# A minibinder against a putative Nonomuraea nuclease

The binder covers a largely hydrophobic, mostly helical surface, edged by charged residues and a loop, on the putative nuclease of a putative Nonomuraea toxin-antitoxin system. All structures and binding effects here come from computer modelling, and none is measured.

Target sequence: MKILLDENVPEPLAEPLSWLLVRKHEMTHVNAQWKGIKDRQLYDKAKRKGYDVVISNDSQQLLDPDICRAIQRSGRHVVFIETSSGGLRSLAAAAGAIIHSIRGIINELEQADGQRIVVVPPLRAEPRYTTFDPRRQAPSSIWPRKQHGDHKPSRGERSGE

Starting binder, 83 residues: SLQIHFDLLEPYYEKYKSDFPEDSPLPKAYKKLMNGDYEGAEKDAEDIYNNMDSLSKKGKKLALTLIVAVIETVLYEEIKAAQ

Predicted starting complex, target first:
């Protein structure tokens, strides 16, 4: 999978994180071409550039209807790393949480039959991360409502078409 | 739980440690972490972080990996102490 790290995730972390994954996965940090891009435009650009997964530490995006709409339209997986206040401890906690969870998250996303929204809480939290299928369970109260009967059934194991 | 941070850090440090003088901040912080001086390691991690711009590209990657391992250890110990 192609994985994009958002600007708020430290760039030097990209190589160590890629070291935790099998070689078929590719991790890229947001570069200067993405500087100043608005959150709602980020997901459309990620789709156009062929990224499968966006990793962000700004879970407040789930409280913005326009950003949620942009995420849903993109069809990309999104991993939100929850953080506390700023400073060294907050930065290190975000990096540590994704180090701790990235292998399990990517394995789950690789097997998914549609978009997933993953939330990664602070290290002390249980479960380590929560995966939402937004067609079945909204990741926030303001997520665009799924339409009755609109989601496709799981494919691969049941498809007789 | 903390083991994944050390499994990442230790091979990465061993590969690149010869690029850093033994009396420099990265080797000193690493030794404090490995010897269980978490308060001293955290102080050194703060100093390293505040001077990150002076590090080479490779040094920045090692420094971040070390800082994460230090802070995650401190936070884990604080959580344990609160239970």
């Amino acid at each position: 999978m192609k994985i994009l790290l958002d600007e708020n995730v430290p760039e030097p972390l990209a190589e160590p994180l890629s070291w935790l994954l099998v070689r078929k996965h590719e991790m890229t940090h947001v570069n200067a071409q993405w500087k100043g891009i608005k959150d709602r435009q980020l997901y459309d650009k990620a789709k156009r550039k062929g990224y499968d997964v966006v990793i962000s530490n700004d879970s407040q995006q789930l409280l913005d209807p326009d950003i949620c709409r942009a995420i849903q339209r993109s069809g990309r997986h999104v991993v939100f790393i929850e953080t506390s206040s700023g400073g060294l401890r907050s930065l290190a906690a975000a990096a540590g949480a994704i180090i701790h969870s990235i292998r399990g998250i990517i394995n789950e996303l690789e097997q998914a039959d549609g978009q997933r929204i993953v939330v990664v809480p602070p290290l002390r939290a249980e479960p380590r991360y929560t995966t939402f299928d937004p067609r079945r369970q909204a990741p926030s109260s303001i997520w665009p409502r799924k339409q009755h009967g609109d989601h496709k059934p799981s494919r691969g194991e049941r498809s007789g078409e | 739980s903390l083991q994944i941070h050390f499994d990442l850090l230790e091979p990465y440090y061993e590969k690149y440690k010869s690029d850093f003088p033994e009396d420099s901040p990265l080797p000193k912080a690493y030794k404090k972490l490995m010897n269980g001086d978490y308060e001293g390691a955290e102080k050194d991690a703060e100093d390293i972080y505040n001077n990150m711009d002076s590090l080479s590209k490779k040094g920045k990657k090692l420094a971040l990996t070390l800082i994460v391992a230090v802070i995650e250890t401190v936070l884990y110990e604080e959580i344990k102490a609160a239970q």

The binder's helix 1 lies near the target's Trp19 and Ile99, helix 3 meets Leu88 and Arg89, and helix 4 runs from Pro12 past Ala92 to Arg124. Each mutant is made from the best design so far and compared with it. Changed residues belong to the binder, and their contact partners to the target.

## Helix 3 and the charged edges

The first mutant combines Y12N, E42G and I67F. Tyr12 rests on Trp19, Glu42 forms a salt bridge with Arg89, and Ile67 contacts Leu88. It underperforms badly in silico, with no reliable binding mode. Losing both an aromatic contact and a charge pair may be responsible.

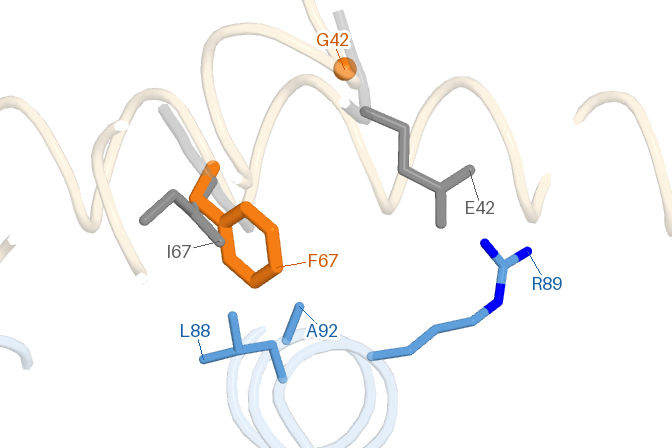
I67F and E42G near the target's Leu88, Arg89 and Ala92, with old side chains gray, new ones orange and target residues blue. Dashes in these pictures mark polar contacts in a single prediction; only those that persist from model to model count as bonds in the text.

E42Q and K61L alter Glu42, paired with Arg89, and Lys61, which touches Pro12 and pairs with Glu15. This mutant underperforms, and its placement is uncertain. Neutral side chains cannot keep either salt bridge, a plausible cause.

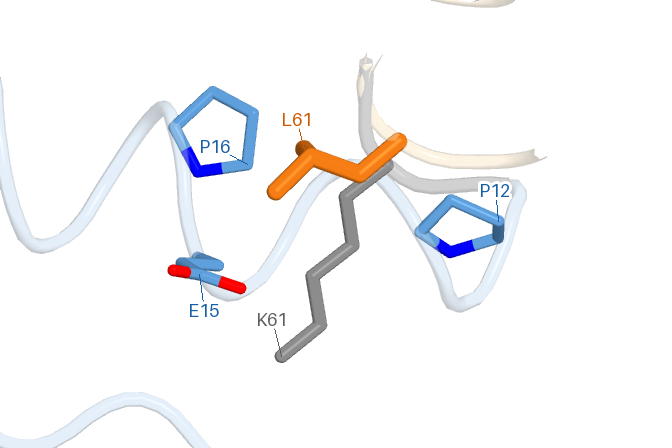
K61L beside the target's Pro12, Glu15 and Pro16.

Y12L, E42I and Y49L replace the partners of Trp19 and Arg89, plus Tyr49, which covers Leu88 and Leu91. The result underperforms by a wide margin and cannot be placed reliably. Aliphatic side chains may be poor substitutes for the rings and the charge.

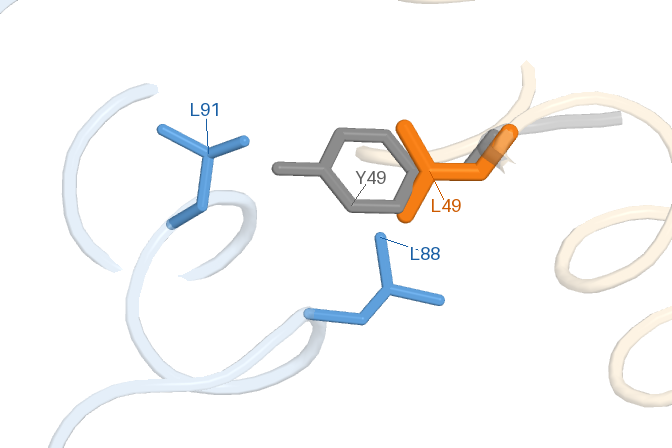
Y49L near the target's Leu88 and Leu91, overlaid on the earlier pose.

Next come A45H, E46F and K61H. Ala45 grazes Leu88, Glu46 lies against it, and Lys61 meets Pro12 and Glu15. In silico the mutant heavily underperforms, leaving no trustworthy complex. Crowding at position 45 or a lost salt bridge could contribute.

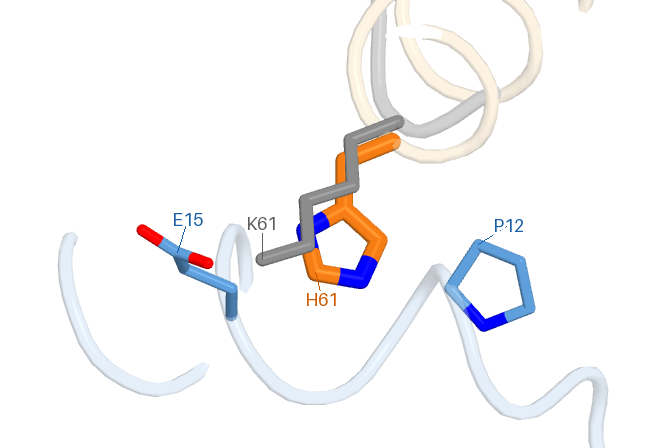
K61H beside the target's Pro12 and Glu15.

## The hydrophobic face

K60Y, L75Y and I79F put rings where Lys60 touches Pro12, Leu75 brushes Arg89 and Ala93, and Ile79 meets Arg124. The mutant underperforms sharply and has no dependable pose. The rings may be too bulky for this side of helix 4.

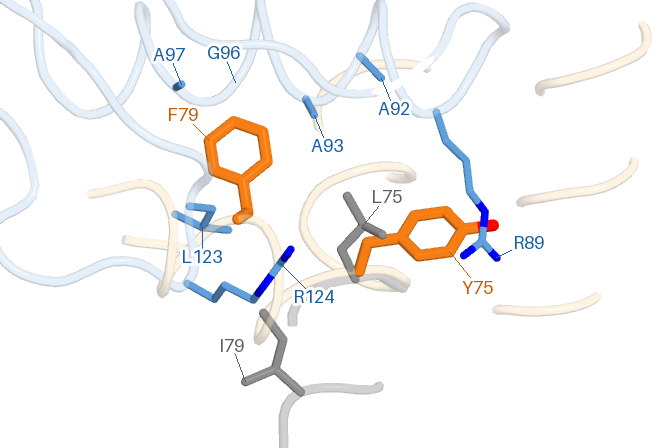
L75Y and I79F overlaid on the earlier pose, near the target's Arg89, Ala93 and Arg124.

E42S, L64N and V68N affect the Arg89 salt bridge, Leu64 on Pro10, Pro12 and Leu13, and Val68 on Ala95. Together they underperform by far, with no settled binding mode. Burying polar amides against nonpolar residues is probably costly, as is losing the charge.

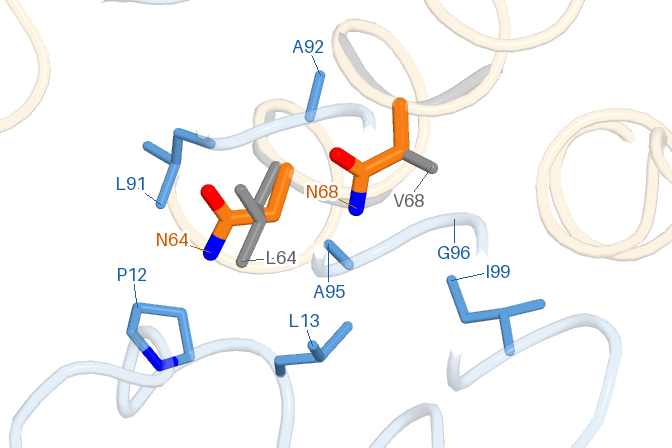
V68N and L64N overlaid on the earlier pose, near the target's Pro12, Leu13 and Ala95.

H5F replaces a histidine lying on Gly96 and Ile99, while M34K alters a residue with no lasting target contact. This mutant outperforms the start in silico and becomes the best design so far. Phe5 contacts Pro16, Trp19 and Ile99, although the binder's Ser1 loses its backbone hydrogen bond to the target's His100. A nonpolar ring likely suits this patch better than histidine, but M34K may also contribute.

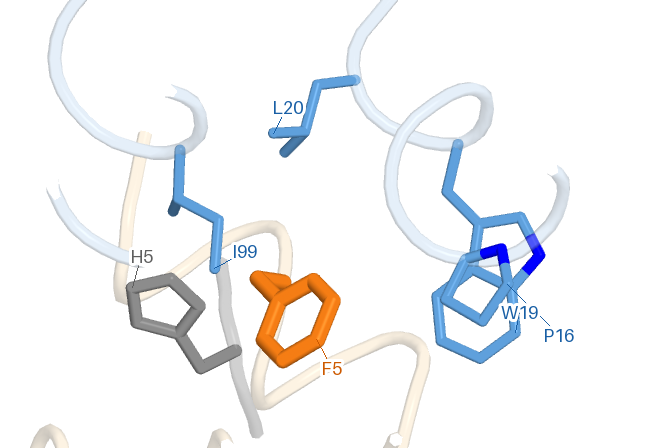
H5F near the target's Pro16, Trp19, Leu20 and Ile99, with the old binder overlaid on the new pose.

E46D shortens a side chain on Leu88, and V68L enlarges one on Leu13 and Ala95. The pair underperforms. Asp46 only skims Leu88, and Leu68 reaches Leu13, Leu91 and Ala92, while the binder's Tyr49 loses Leu91 and Leu64 loses Leu13. The larger leucine may displace its neighbours.

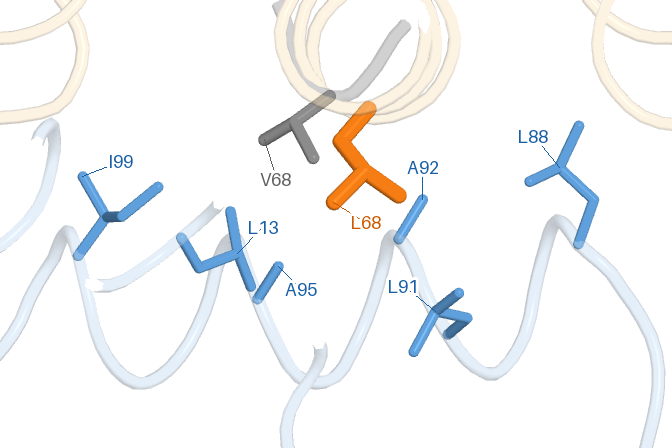
V68L among the target's Leu13, Leu91, Ala92 and Ala95.

A63F and I71S alter Ala63, which has no stable partner, and Ile71, which sits against Leu88, Arg89 and Ala92. The mutant greatly underperforms in silico, and its pose is unresolved. Serine probably leaves a central hydrophobic gap, though Phe63 could also disturb the binder.

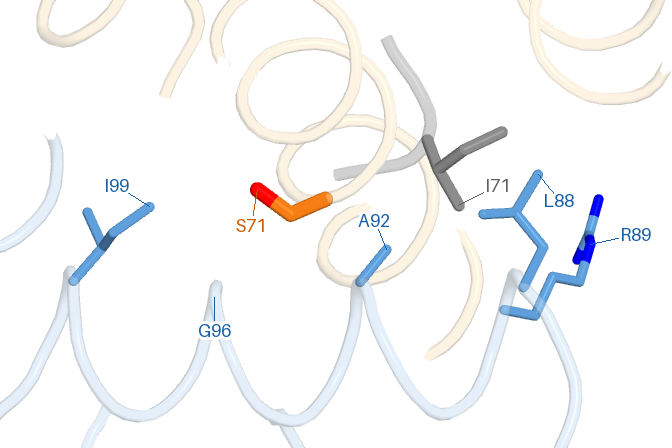
I71S overlaid on the earlier pose, near the target's Leu88, Arg89 and Ala92.

In T65R with Y76L, the old threonine touches Pro16 and Trp19, and the tyrosine touches Ala125. This combination strongly underperforms, yielding no credible complex. A long, charged arginine may fit poorly there, and leucine has less reach toward the loop.

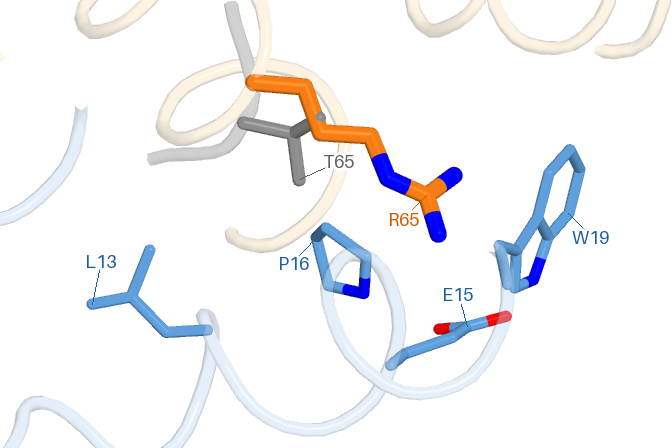
T65R near the target's Glu15, Pro16 and Trp19.

## Helix 1 and its neighbours

L9A and A45S modify light contacts, Leu9 with Trp19 and Ala45 with Leu88. The mutant underperforms in silico. Neither new residue holds a contact, and the binder's Leu2, Ile4 and Phe5 lose Ile99, Leu20 and Trp19, respectively. Leu9 may help seat helix 1.

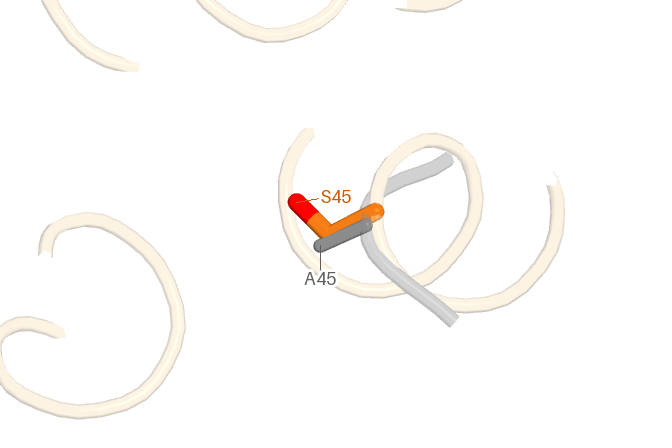
A45S, with no target residue close enough to draw.

E42A, E46D and E72P change the Arg89 partner, a Leu88 contact, and Glu72, which lies on Gly96 and hydrogen-bonds to His100. The mutant underperforms severely and lacks a reliable pose. Proline likely disrupts helix 4, compounding the loss of polar contacts.

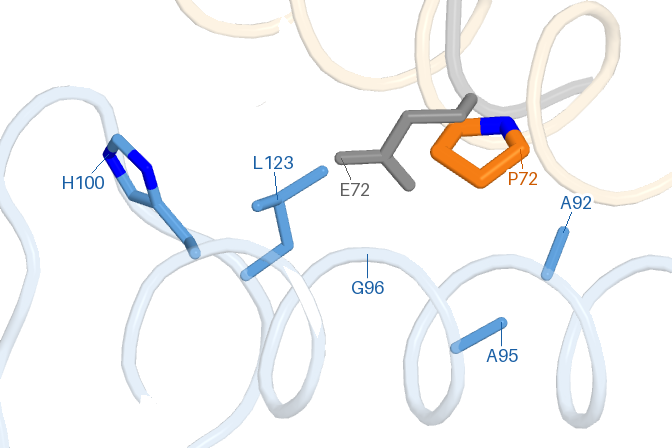
E72P near the target's Ala92, Gly96 and His100.

L64V and T65W change adjacent residues, Leu64 on Pro10, Pro12 and Leu13, and Thr65 on Pro16 and Trp19. They underperform by a large margin. Val64 loses Pro10, Trp65 contacts Pro16 and Ile99, and the binder's Phe5 leaves Pro16 for Gly96 and His100. The indole may crowd helix 1 while valine covers less surface.

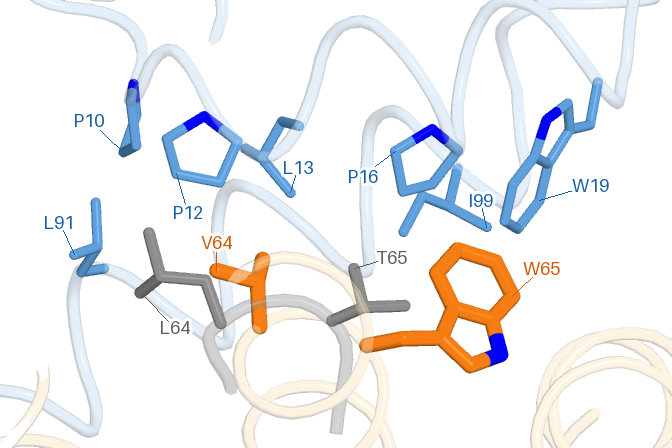
L64V and T65W near the target's Pro10, Pro12, Pro16 and Ile99.

L9M and E42D are conservative changes to Leu9, which brushes Trp19, and Glu42, which pairs with Arg89. In silico, this mutant underperforms. Met9 still brushes Trp19, but Asp42 hardly reaches Arg89, and the binder's Lys61 and Ile67 lose contact with Glu15 and Leu88. Aspartate seems too short for the salt bridge.

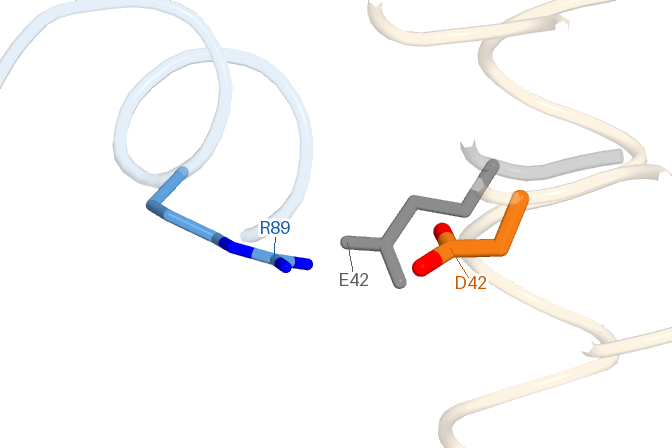
E42D beside the target's Arg89.

## Around Ile99 and Leu88

D7S, D19E and A69L all alter residues without a persistent target contact. The mutant outperforms the best design so far and replaces it. Of the new residues, only Leu69 reaches the target, grazing Ile99. The pose shifts: the binder's Leu8 gains Leu20 and Ile99, Ser1 regains its hydrogen bond to His100, and Phe5 leaves Pro16. Reseating may help, but the contacts do not single out a responsible change.

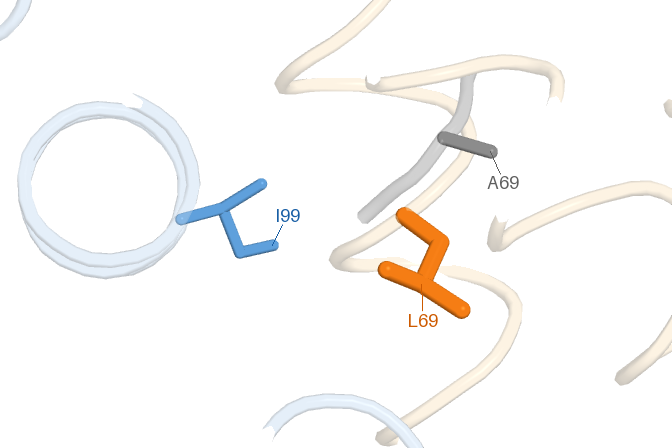
A69L near the target's Ile99.

E46F and I67V change Glu46, now only skimming Leu88, and Ile67, which rests against it. This pair outperforms in silico and is carried forward. Phe46 lies against Leu88 and Arg89, while Val67 keeps Leu88. The ring plausibly covers the leucine and the arginine's long side chain, perhaps with valine making room. E46F also appeared in an underperforming mutant, so its companions or background seem to matter.

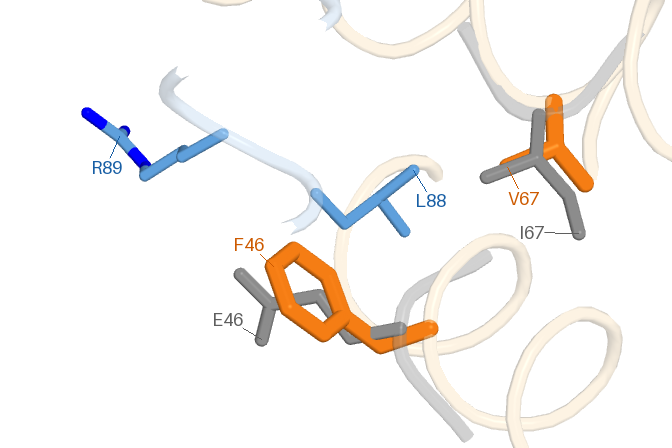
E46F and I67V beside the target's Leu88 and Arg89.

A63F and I71S recur on this background, where Ala63 still lacks a partner and Ile71 contacts Leu88, Arg89 and Ala92. The mutant underperforms drastically, again without a dependable pose. A central cavity remains the likely explanation, although the two changes are never separated.

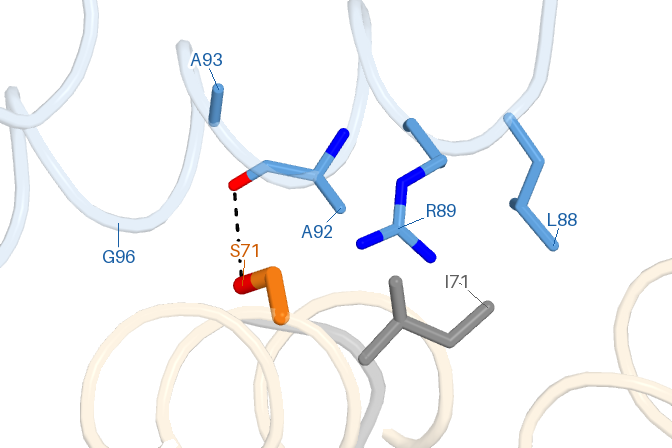
I71S near the target's Leu88, Arg89 and Ala92.

## The resulting interface

The best design overall carries H5F, D7S, D19E, M34K, E46F, I67V and A69L. It far outperforms the start in silico, with a confidently predicted interface.

Final binder: SLQIFFSLLEPYYEKYKSEFPEDSPLPKAYKKLKNGDYEGAEKDAFDIYNNMDSLSKKGKKLALTLVVLVIETVLYEEIKAAQ

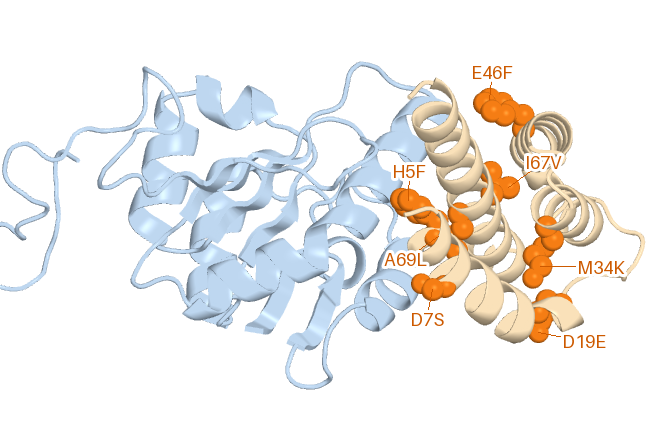
The final complex, with the target pale blue, the binder pale orange and side chains that differ from the start as orange spheres.

Since every mutant combines changes, preferences at single positions are inferences. The predictions favor hydrophobic coverage of the target's central face. On the binder, that means Phe5 by Gly96, Ile99 and His100, Leu8 and Tyr12 by Pro16 and Trp19, and Phe46, Tyr49 and Val67 around Leu88. Aliphatic Val68, Ile71 and Leu75 surround Ala92, while Tyr76 and Ile79 meet the loop from Leu123 to Ala125.

At the edges, the predictions favor complementary charges with enough reach. The binder's Glu42 and Glu78 pair with the target's Arg89, and its Lys15 pairs with Glu15. They disfavor neutralizing or shortening Glu42, putting polar residues at binder positions 64, 68 or 71, adding bulk at 65, 75 or 79, and placing proline within helix 4.